# An antibody Fv against a bacterial HMA domain

The surface this antibody covers on its target, a bacterial HMA domain-containing protein, is formed by two helices and an adjoining loop. A proline, a tyrosine and an alanine offer nonpolar contact, amid aspartates, a lysine and polar side chains able to form hydrogen bonds.

Target sequence: MEKNILKFKTSINCGGCIAKVTPYLDSVKGITKWEVDTTDKNKVLSVISDEVVESDIVNAVQQAGFKIEKIN

Starting Fv: VH: QVQLVQSGAEVRKPGASVKVSCKASGDSFSKRLMSWVRQAPGQGLEWMGGIIAIYDFANYAQAFQGRVTITANESTSTAYMELSSLRSEDTAIYYCARSELRGAEFDYWGAGTLVTVSS VL: DIQMTQSPSTLSASIGDRVTITCRASEGDADRFAWYQQKPGKAPKLLIYKASTLASGAPSRFSGSGSGTDFTLTISSLQPDDFATYYCQQKLVLIITFGGGTKLEIK

The two are predicted to dock like this:
């Protein structure tokens, strides 16, 4: 059960946006930690996980109403 | 151990609103997803939405967006569902049900509250 | 929202029969899939979660299987207590969807 680091370009651009997405991301099983760098031009979401969670992360961010695209 | 106790049956006229309560006991309320599920006579189960009290956050099924409001009171461990602009098709049993935030299954259910909408 | 197609809607069977009920989801993950039994006038009761894990107190004659978008509930030898309505359910992040139900009746 090795931890993975996943990065995504998003439209999560402020503290209110982080508050909106928080319940969705916190509901994803397997996420150990996540954060958004809203100062980055790509609004990078970084996720540390111990399971395969990519589609769940994408769905969570989209359900919260934000754009998301995996980086590398 | 965990028990969900719902408020009593309600009768309403079309166009009115109804508010149903669900009191949780036994363990932590605030970090769970408390959902409302309805069932019209002879029909299936229909998820309406849920609330996570610690975030003061409610999420709704698309079919109910704009007519349902789900709230919670952490100090009383009580969730509420209010349905507005009632129609005869809203006659149903309304269940509250609990799941873990990261789990899918509803492990505890209330006994249901009958809401009858008639002229 | 997730579309859930449960079949059959009604099933007639005899005591001792092997019964299979199916559910197809438009998107799916076995880890977030559950089955419920409901008797008239009662709240639903959890039977299976994570697609194949038997809930505490559920009889061992119930089993669940499936992966991806196709899931089944099987009763290996039908008992009188099993005549009820069965529902599948899935959760995608914070959106929850039930199947349309299968009413299992005495033949």
């Amino acid at each position: 059960m090795e931890k993975n680091i996943l990065k995504f370009k998003t439209s999560i651009n402020c503290g209110g946006c982080i508050a909106k997405v928080t319940p969705y991301l916190d509901s994803v099983k397997g996420i150990t930690k996540w954060e958004v760098d809203t100062t980055d031009k790509n609004k990078v979401l970084s996720v540390i996980s111990d399971e395969v969670v990519e589609s769940d992360i994408v769905n969570a961010v989209q359900q919260a109403g934000f754009k998301i695209e995996k980086i590398n | 151990q965990v028990q969900l106790v719902q408020s009593g049956a309600e009768v309403r006229k079309p166009g009115a609103s109804v508010k149903v309560s669900c009191k949780a006991s036994g363990d932590s309320f605030s970090k769970r997803l408390m959902s409302w599920v309805r069932q019209a006579p002879g029909q299936g189960l229909e998820w309406m939405g849920g609330i996570i009290a610690i975030y003061d956050f409610a999420n709704y099924a698309q079919a109910f967006q704009g007519r349902v409001t789900i709230t919670a009171n952490e100090s009383t461990s009580t969730a509420y569902m209010e349905l507005s602009s009632l129609r005869s098709e809203d006659t149903a049993i309304y269940y509250c049900a609990r799941s873990e935030l990261r789990g899918a299954e509803f492990d505890y259910w209330g006994a249901g509250t009958l809401v009858t909408v008639s002229s | 929202d997730i579309q859930m197609t449960q079949s059959p809607s009604t099933l007639s069977a005899s005591i001792g029969d092997r019964v299979t009920i199916t559910c197809r989801a438009s998107e799916g993950d076995a880890d977030r899939f559950a089955w419920y039994q409901q008797k008239p006038g009662k709240a639903p009761k959890l039977l299976i979660y994570k697609a194949s894990t038997l809930a505490s107190g559920a009889p061992s004659r119930f089993s669940g299987s499936g992966s991806g978008t196709d899931f089944t509930l099987t009763i290996s030898s039908l008992q009188p207590d099993d005549f009820a309505t069965y529902y599948c359910q899935q959760k995608l992040v914070l959106i929850i969807t039930f199947g349309g139900g299968t009413k299992l009746e005495i033949k």

The structures and binding effects described here are a prediction model's best guesses, and none has been measured. Numbering is sequential along each chain. Antibody residues are marked heavy or light, and all others belong to the target. Each step modifies the best design so far and is compared with it.

## Step 1: heavy Y55S + heavy L101I + light I95L

Heavy Tyr55, in CDR-H2, lies against target Thr22, Pro23 and Asp26 and hydrogen bonds to the aspartate. Heavy Leu101, in CDR-H3, rests on Asp26 and Ser27, while light Ile95, in CDR-L3, grazes Gln63.

As a result of these substitutions, predicted affinity falls sharply, and the starting design is kept. The variant has no reliable pose. Serine is probably too short to replace the tyrosine's contacts, although any of the three changes could contribute.

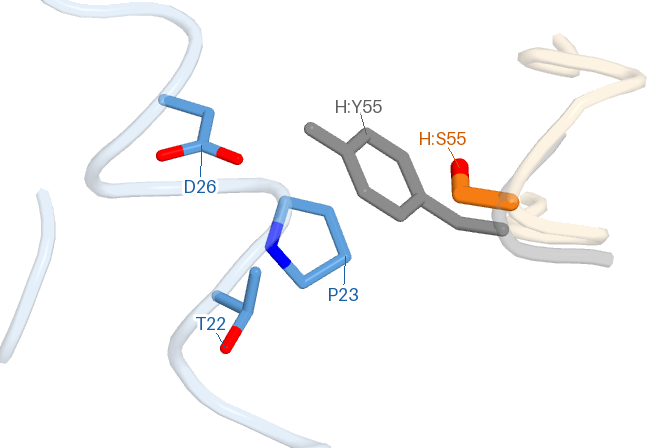
Heavy Y55S overlaid on the earlier pose, with the old side chain in gray, the new in orange, and target Thr22, Pro23 and Asp26 in blue. Each close-up shows one of several predicted models, with close polar atoms joined by dashes; a bond that most other predictions lack is treated as absent in the text.

## Step 2: heavy S30A + heavy R32L + light R32K

Heavy Ser30 and heavy Arg32 sit in CDR-H1, and light Arg32 in CDR-L1. None is in sustained contact with the target.

With these substitutions in place, the antibody is expected to bind about as well as before, and they are not adopted. Light Lys32 brushes Ser27, and the new heavy residues remain unengaged, which may explain why even removing a charge matters little.

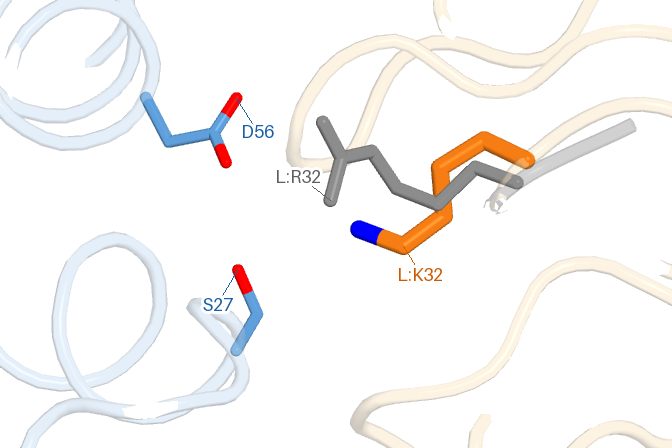
Light R32K with target Ser27 and Asp56.

## Step 3: heavy F57K + light R32N + light L94I

Heavy Phe57, in CDR-H2, covers Pro23 and Tyr24. Light Leu94, in CDR-L3, meets the same pair and Ser27, and its backbone hydrogen bonds to Gln63. Light Arg32 has no regular partner.

Predicted affinity is greatly diminished, and the variant is set aside. It cannot be placed on the target with confidence. Two substitutions alter the packing around Pro23 and Tyr24, a plausible cause, but their effects cannot be separated here.

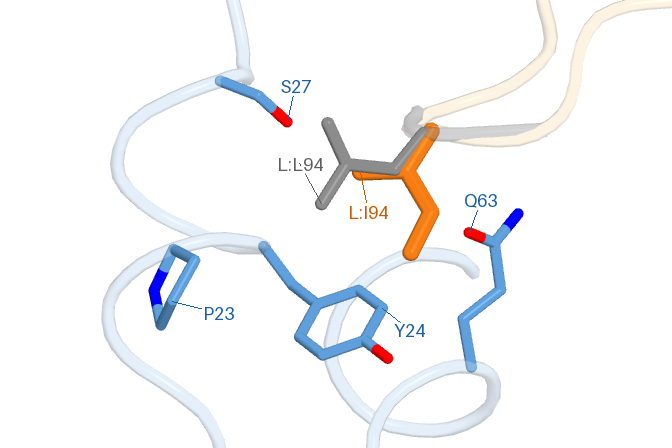
Light L94I overlaid on the earlier pose, with target Pro23, Tyr24, Ser27 and Gln63.

## Step 4: heavy F57R

Arginine replaces heavy Phe57, whose ring lies against Pro23 and Tyr24.

The antibody bearing this substitution is predicted to bind far worse than the best design so far, which stands. No dependable pose emerges. The loss belongs to this one position, and it suggests that the proline and tyrosine rings give too little return for burying a charged group.

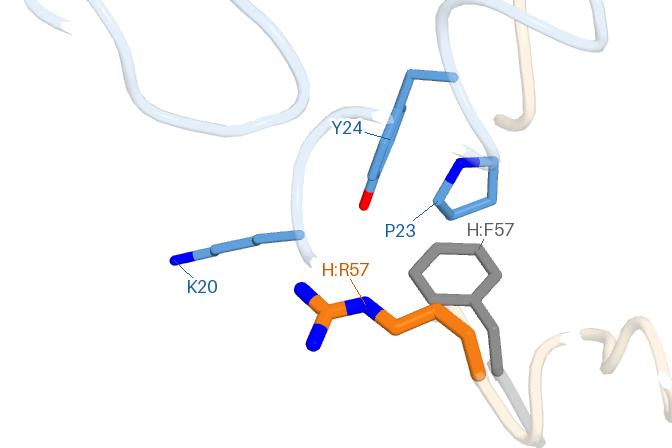
Heavy F57R with target Lys20, Pro23 and Tyr24.

## Step 5: heavy F57L + light R32K + light F33L

Here heavy Phe57, on Pro23 and Tyr24, becomes a smaller hydrophobic residue. Neither light Arg32 nor its CDR-L1 neighbor, light Phe33, touches the target consistently.

As a result of the three changes, computed affinity decreases, and they are dropped. Heavy Leu57 still meets both rings, light Lys32 skims Ser27, and light Leu33 makes no lasting contact. Elsewhere, heavy Tyr55 loses its packing against Asp26, light Leu94 leaves Pro23, and heavy Arg102 loses a hydrogen bond to the Ile31 backbone. Light Phe33 may help support the light-chain loops, but its substitution is not tested alone.

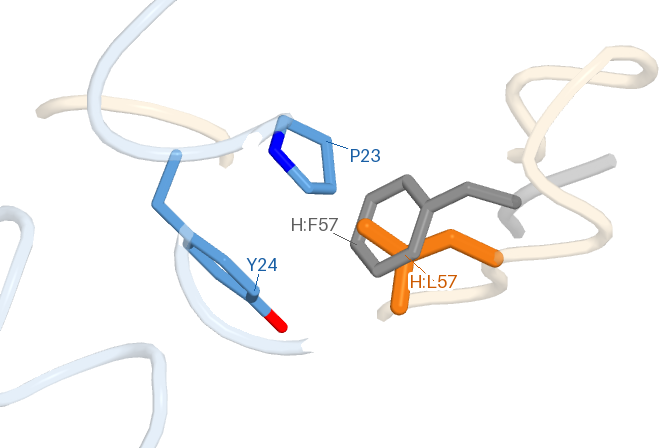
Heavy F57L with target Pro23 and Tyr24.

## Step 6: light R32K

Light Arg32, which has no stable target contact, becomes lysine with no accompanying change.

With lysine in place, modelled binding is about the same, and the starting design remains. The new side chain keeps the positive charge and only glances off Ser27. This substitution alone is therefore unlikely to explain the loss in step 5.

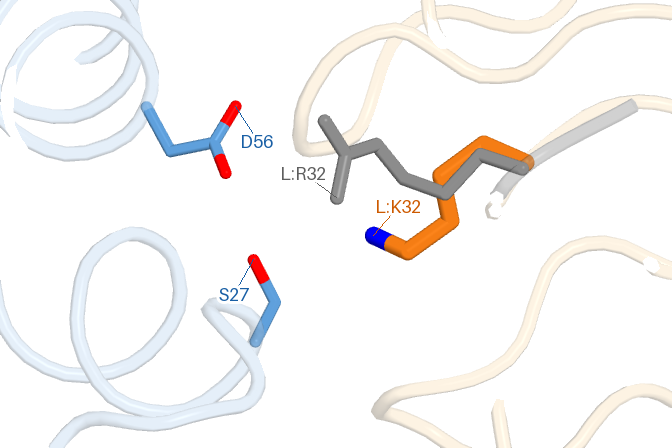
Light R32K with target Ser27 and Asp56.

## Step 7: heavy L33F + heavy F57L + light L92I

Heavy Leu33, in CDR-H1, has no persistent target contact, while heavy Phe57 covers Pro23 and Tyr24. Light Leu92, in CDR-L3, lies against target Asn59 and hydrogen bonds through its backbone to Gln63.

Predicted affinity improves, and this variant becomes the best design so far. Heavy Leu57 and light Ile92 keep their predecessors' contacts, and heavy Phe33 gains none. Nearby, light Glu27 forms a hydrogen bond to target Asn59, and light Ile95 settles against Gln63. Heavy Tyr55 gives up packing against Thr22 and Asp26, and heavy Arg102 loses its bond to Ile31.

The pattern suggests a small shift toward the helix carrying Gln63. No single substitution can take the credit, particularly since heavy F57L also appears in the weaker variant of step 5.

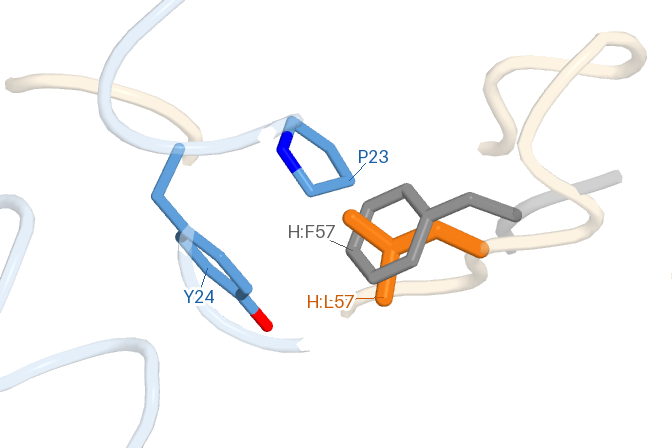
Heavy F57L with target Pro23 and Tyr24.

## Step 8: light I95R

Light Ile95, now resting against Gln63, becomes arginine.

The antibody bearing it is expected to hold the target less well, so isoleucine stays. Light Arg95 still reaches Gln63, but light Asp29 now lies close to target Asp56. Repulsion between these carboxylates may contribute, as may the cost of partly shielding the arginine from water.

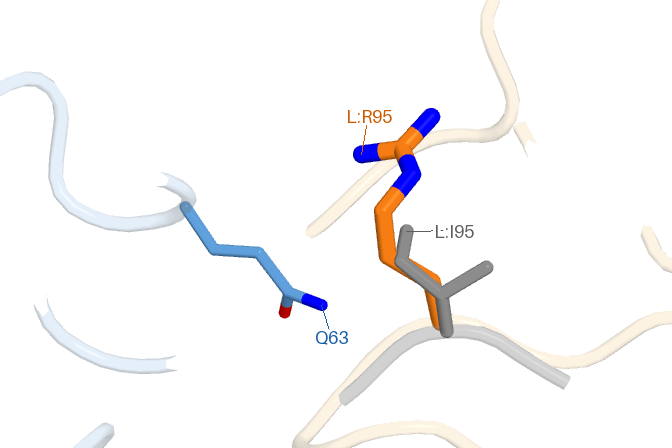
Light I95R with target Gln63.

## Step 9: light L94I

Light Leu94 now contacts Tyr24 and Ser27, with its backbone bonded to Gln63. Isoleucine has the same size but branches closer to the main chain.

As a result of this substitution, predicted affinity drops steeply, and leucine is retained. Light Ile94 keeps only the Tyr24 contact, and light Asp29 again approaches Asp56. The shifted branch probably disturbs how the loop sits, showing how an apparently conservative side-chain change can cost a backbone hydrogen bond.

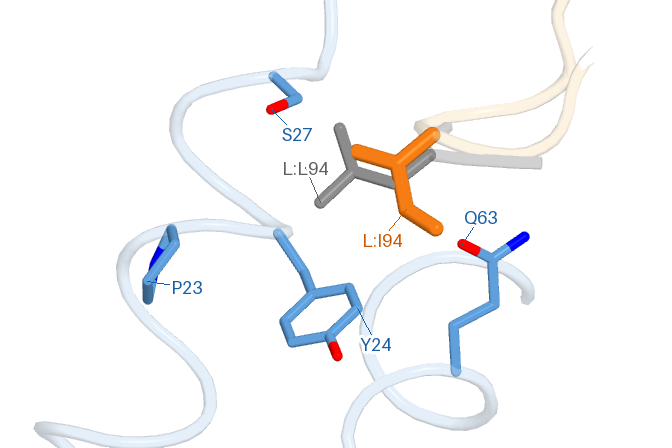
Light L94I with target Pro23, Tyr24, Ser27 and Gln63.

## Step 10: heavy Y55D + heavy L57I + light R32T

In the best design so far, heavy Tyr55 touches Pro23 and hydrogen bonds to Asp26, and heavy Leu57 covers Pro23 and Tyr24. Light Arg32, unengaged at the start, now forms a salt bridge with Asp56.

With all three replaced, the antibody is predicted to bind far worse, and the variant is discarded. Its pose is uncertain, so the reasons are conjectural. Aspartate would bring negative charge toward Asp26, threonine cannot form the salt bridge, and isoleucine may fit the two rings differently.

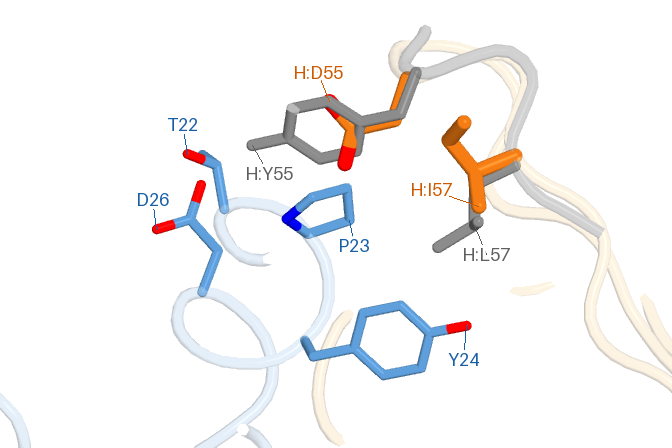
Heavy Y55D + heavy L57I overlaid on the earlier pose, with target Thr22, Pro23, Tyr24 and Asp26.

## Step 11: light D29N

Light Asp29, in CDR-L1, makes only marginal contact with Val53. Asparagine keeps its shape and removes its charge.

Computed affinity improves over the best design so far, and the substitution is carried forward. Light Asn29 touches Val53 just as lightly, so direct contacts do not explain the gain. Relief of repulsion is plausible, because the aspartate lies near target Asp56 in the starting design and in steps 8 and 9.

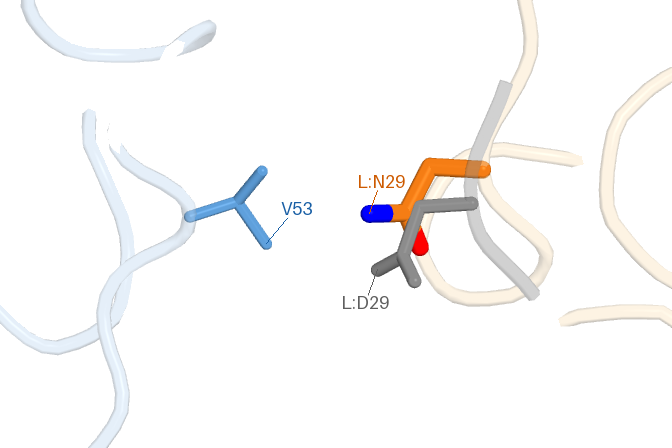
Light D29N with target Val53.

## Step 12: heavy R32K + light R32K + light I96V

Light Arg32 pairs with Asp56. Heavy Arg32 and the CDR-L3 residue light Ile96 have no regular target partners.

The antibody bearing these substitutions is predicted to bind better, and all three are kept. Light Lys32 preserves the salt bridge, while the other two positions remain unengaged. The contacts leave the gain unexplained. Light R32K alone is neutral in step 6, but that design lacks the bridge, so its share here is unknown.

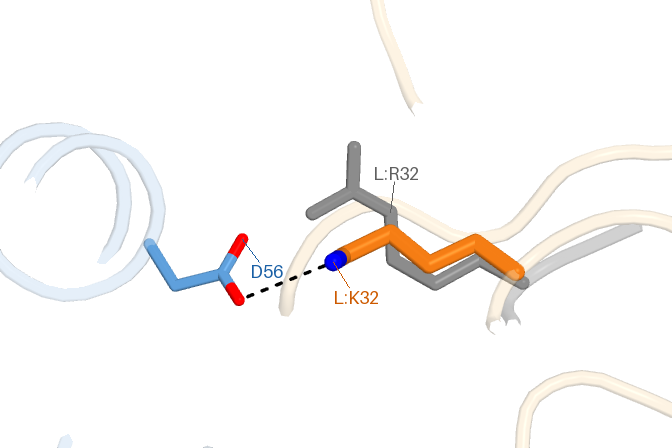
Light R32K with target Asp56.

## Step 13: light D31E

Light Asp31, in CDR-L1, pairs with target Lys29 in the starting design but no longer has a stable contact. Glutamate extends its reach by one methylene group.

After this substitution, predicted affinity holds roughly level, and aspartate stays. Light Glu31 does form a salt bridge with Lys29. The attraction is presumably offset by the cost of ordering two flexible side chains and displacing their water.

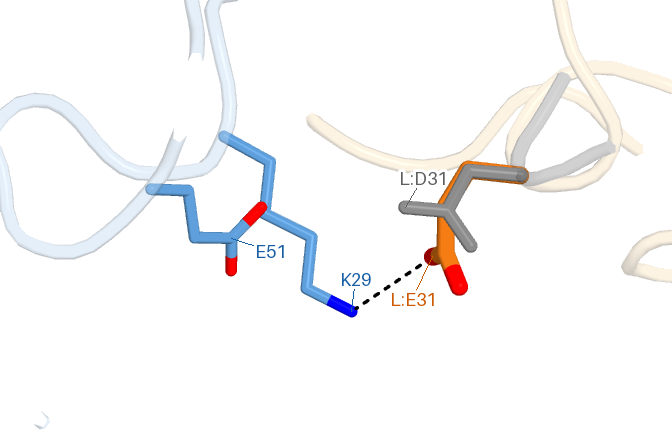
Light D31E with target Lys29 and Glu51.

## Step 14: light V93W

Light Val93, in CDR-L3, touches both helices, through target Tyr24 on one and Asn59, Ala60 and Gln63 on the other.

With tryptophan in its place, the antibody is expected to bind far more weakly, and valine is kept. No convincing pose is found. The indole is probably too large for the space between these residues and holds the loop away from the target.

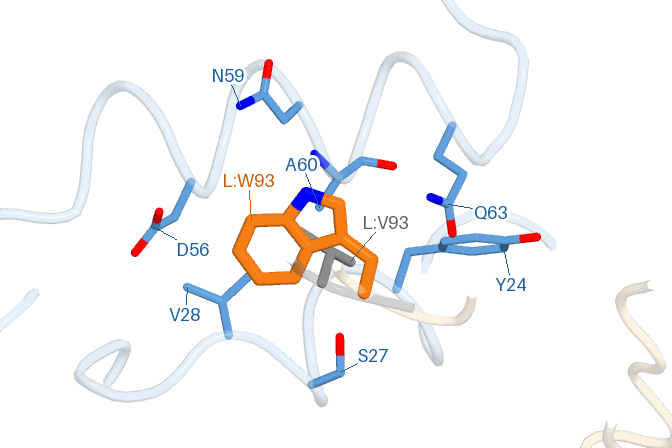
Light V93W with target Tyr24, Ser27, Val28, Asp56, Asn59, Ala60 and Gln63.

## Step 15: heavy G103A

Heavy Gly103, in CDR-H3, makes no sustained contact with the target. Alanine adds a methyl group.

Predicted affinity is essentially retained, and the substitution is not adopted. Heavy Ala103 also finds no partner, so the loop appears to tolerate the methyl group without using it.

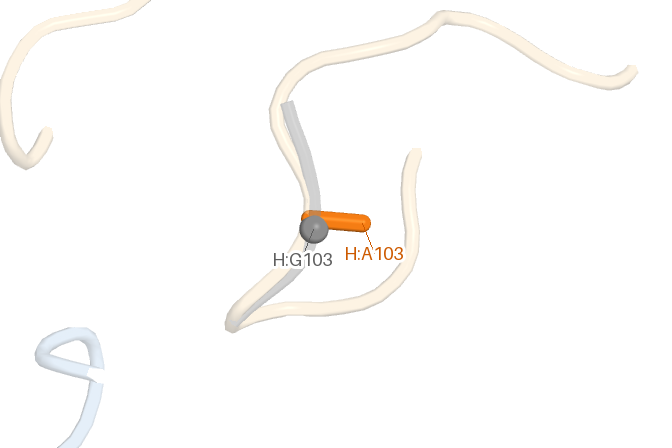
Heavy G103A, with no target residue near enough to be drawn.

## The resulting design

The overall best design is that of step 12, which is predicted to bind far better than the start and has a confidently modelled interface. It carries heavy R32K + L33F + F57L and light D29N + R32K + L92I + I96V.

Final Fv: VH: QVQLVQSGAEVRKPGASVKVSCKASGDSFSKKFMSWVRQAPGQGLEWMGGIIAIYDLANYAQAFQGRVTITANESTSTAYMELSSLRSEDTAIYYCARSELRGAEFDYWGAGTLVTVSS VL: DIQMTQSPSTLSASIGDRVTITCRASEGNADKFAWYQQKPGKAPKLLIYKASTLASGAPSRFSGSGSGTDFTLTISSLQPDDFATYYCQQKIVLIVTFGGGTKLEIK

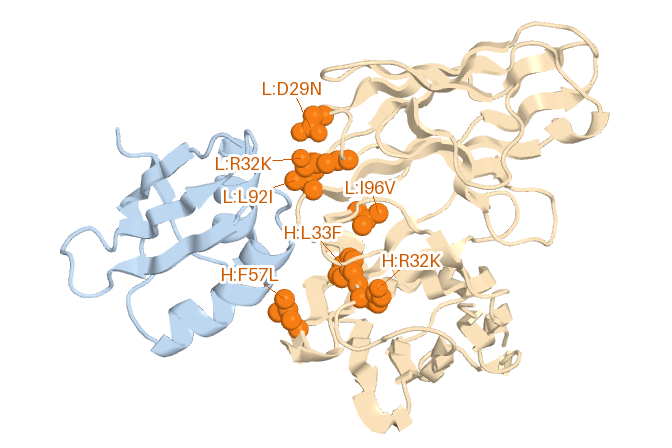
The final complex, with the target in pale blue, the antibody in pale orange, and side chains that differ from the start as orange spheres.

## What the target wants from a binder

The predictions favor a closely fitted, aliphatic CDR-L3 across the two helices. Light position 93 suits a small side chain such as valine, and light position 94 prefers leucine to its isomer. Light Ile92 and light Leu94 both offer backbone hydrogen bonds to Gln63, with light Ile95 packed alongside.

On the heavy chain, the favored designs keep heavy Tyr55 against Pro23 and Asp26, and a hydrophobic leucine or phenylalanine at heavy position 57 over Pro23 and Tyr24. Heavy Asn59 hydrogen bonds to Tyr24, and heavy Leu101 and heavy Arg102 cover Asp26 through Lys29, although their individual contributions are untested. Near Asp56, the predictions favor a neutral residue at light position 29 and retain a positive one at light position 32.

They argue against positive charge at heavy position 57 or light position 95, bulk at light position 93, and isoleucine at light position 94. Short polar replacements for heavy Tyr55 also look unfavorable, though they are seen only in combination. Restoring the salt bridge to Lys29 brings no clear predicted gain, so the priorities are to preserve the nonpolar fit and keep negative charge away from Asp56.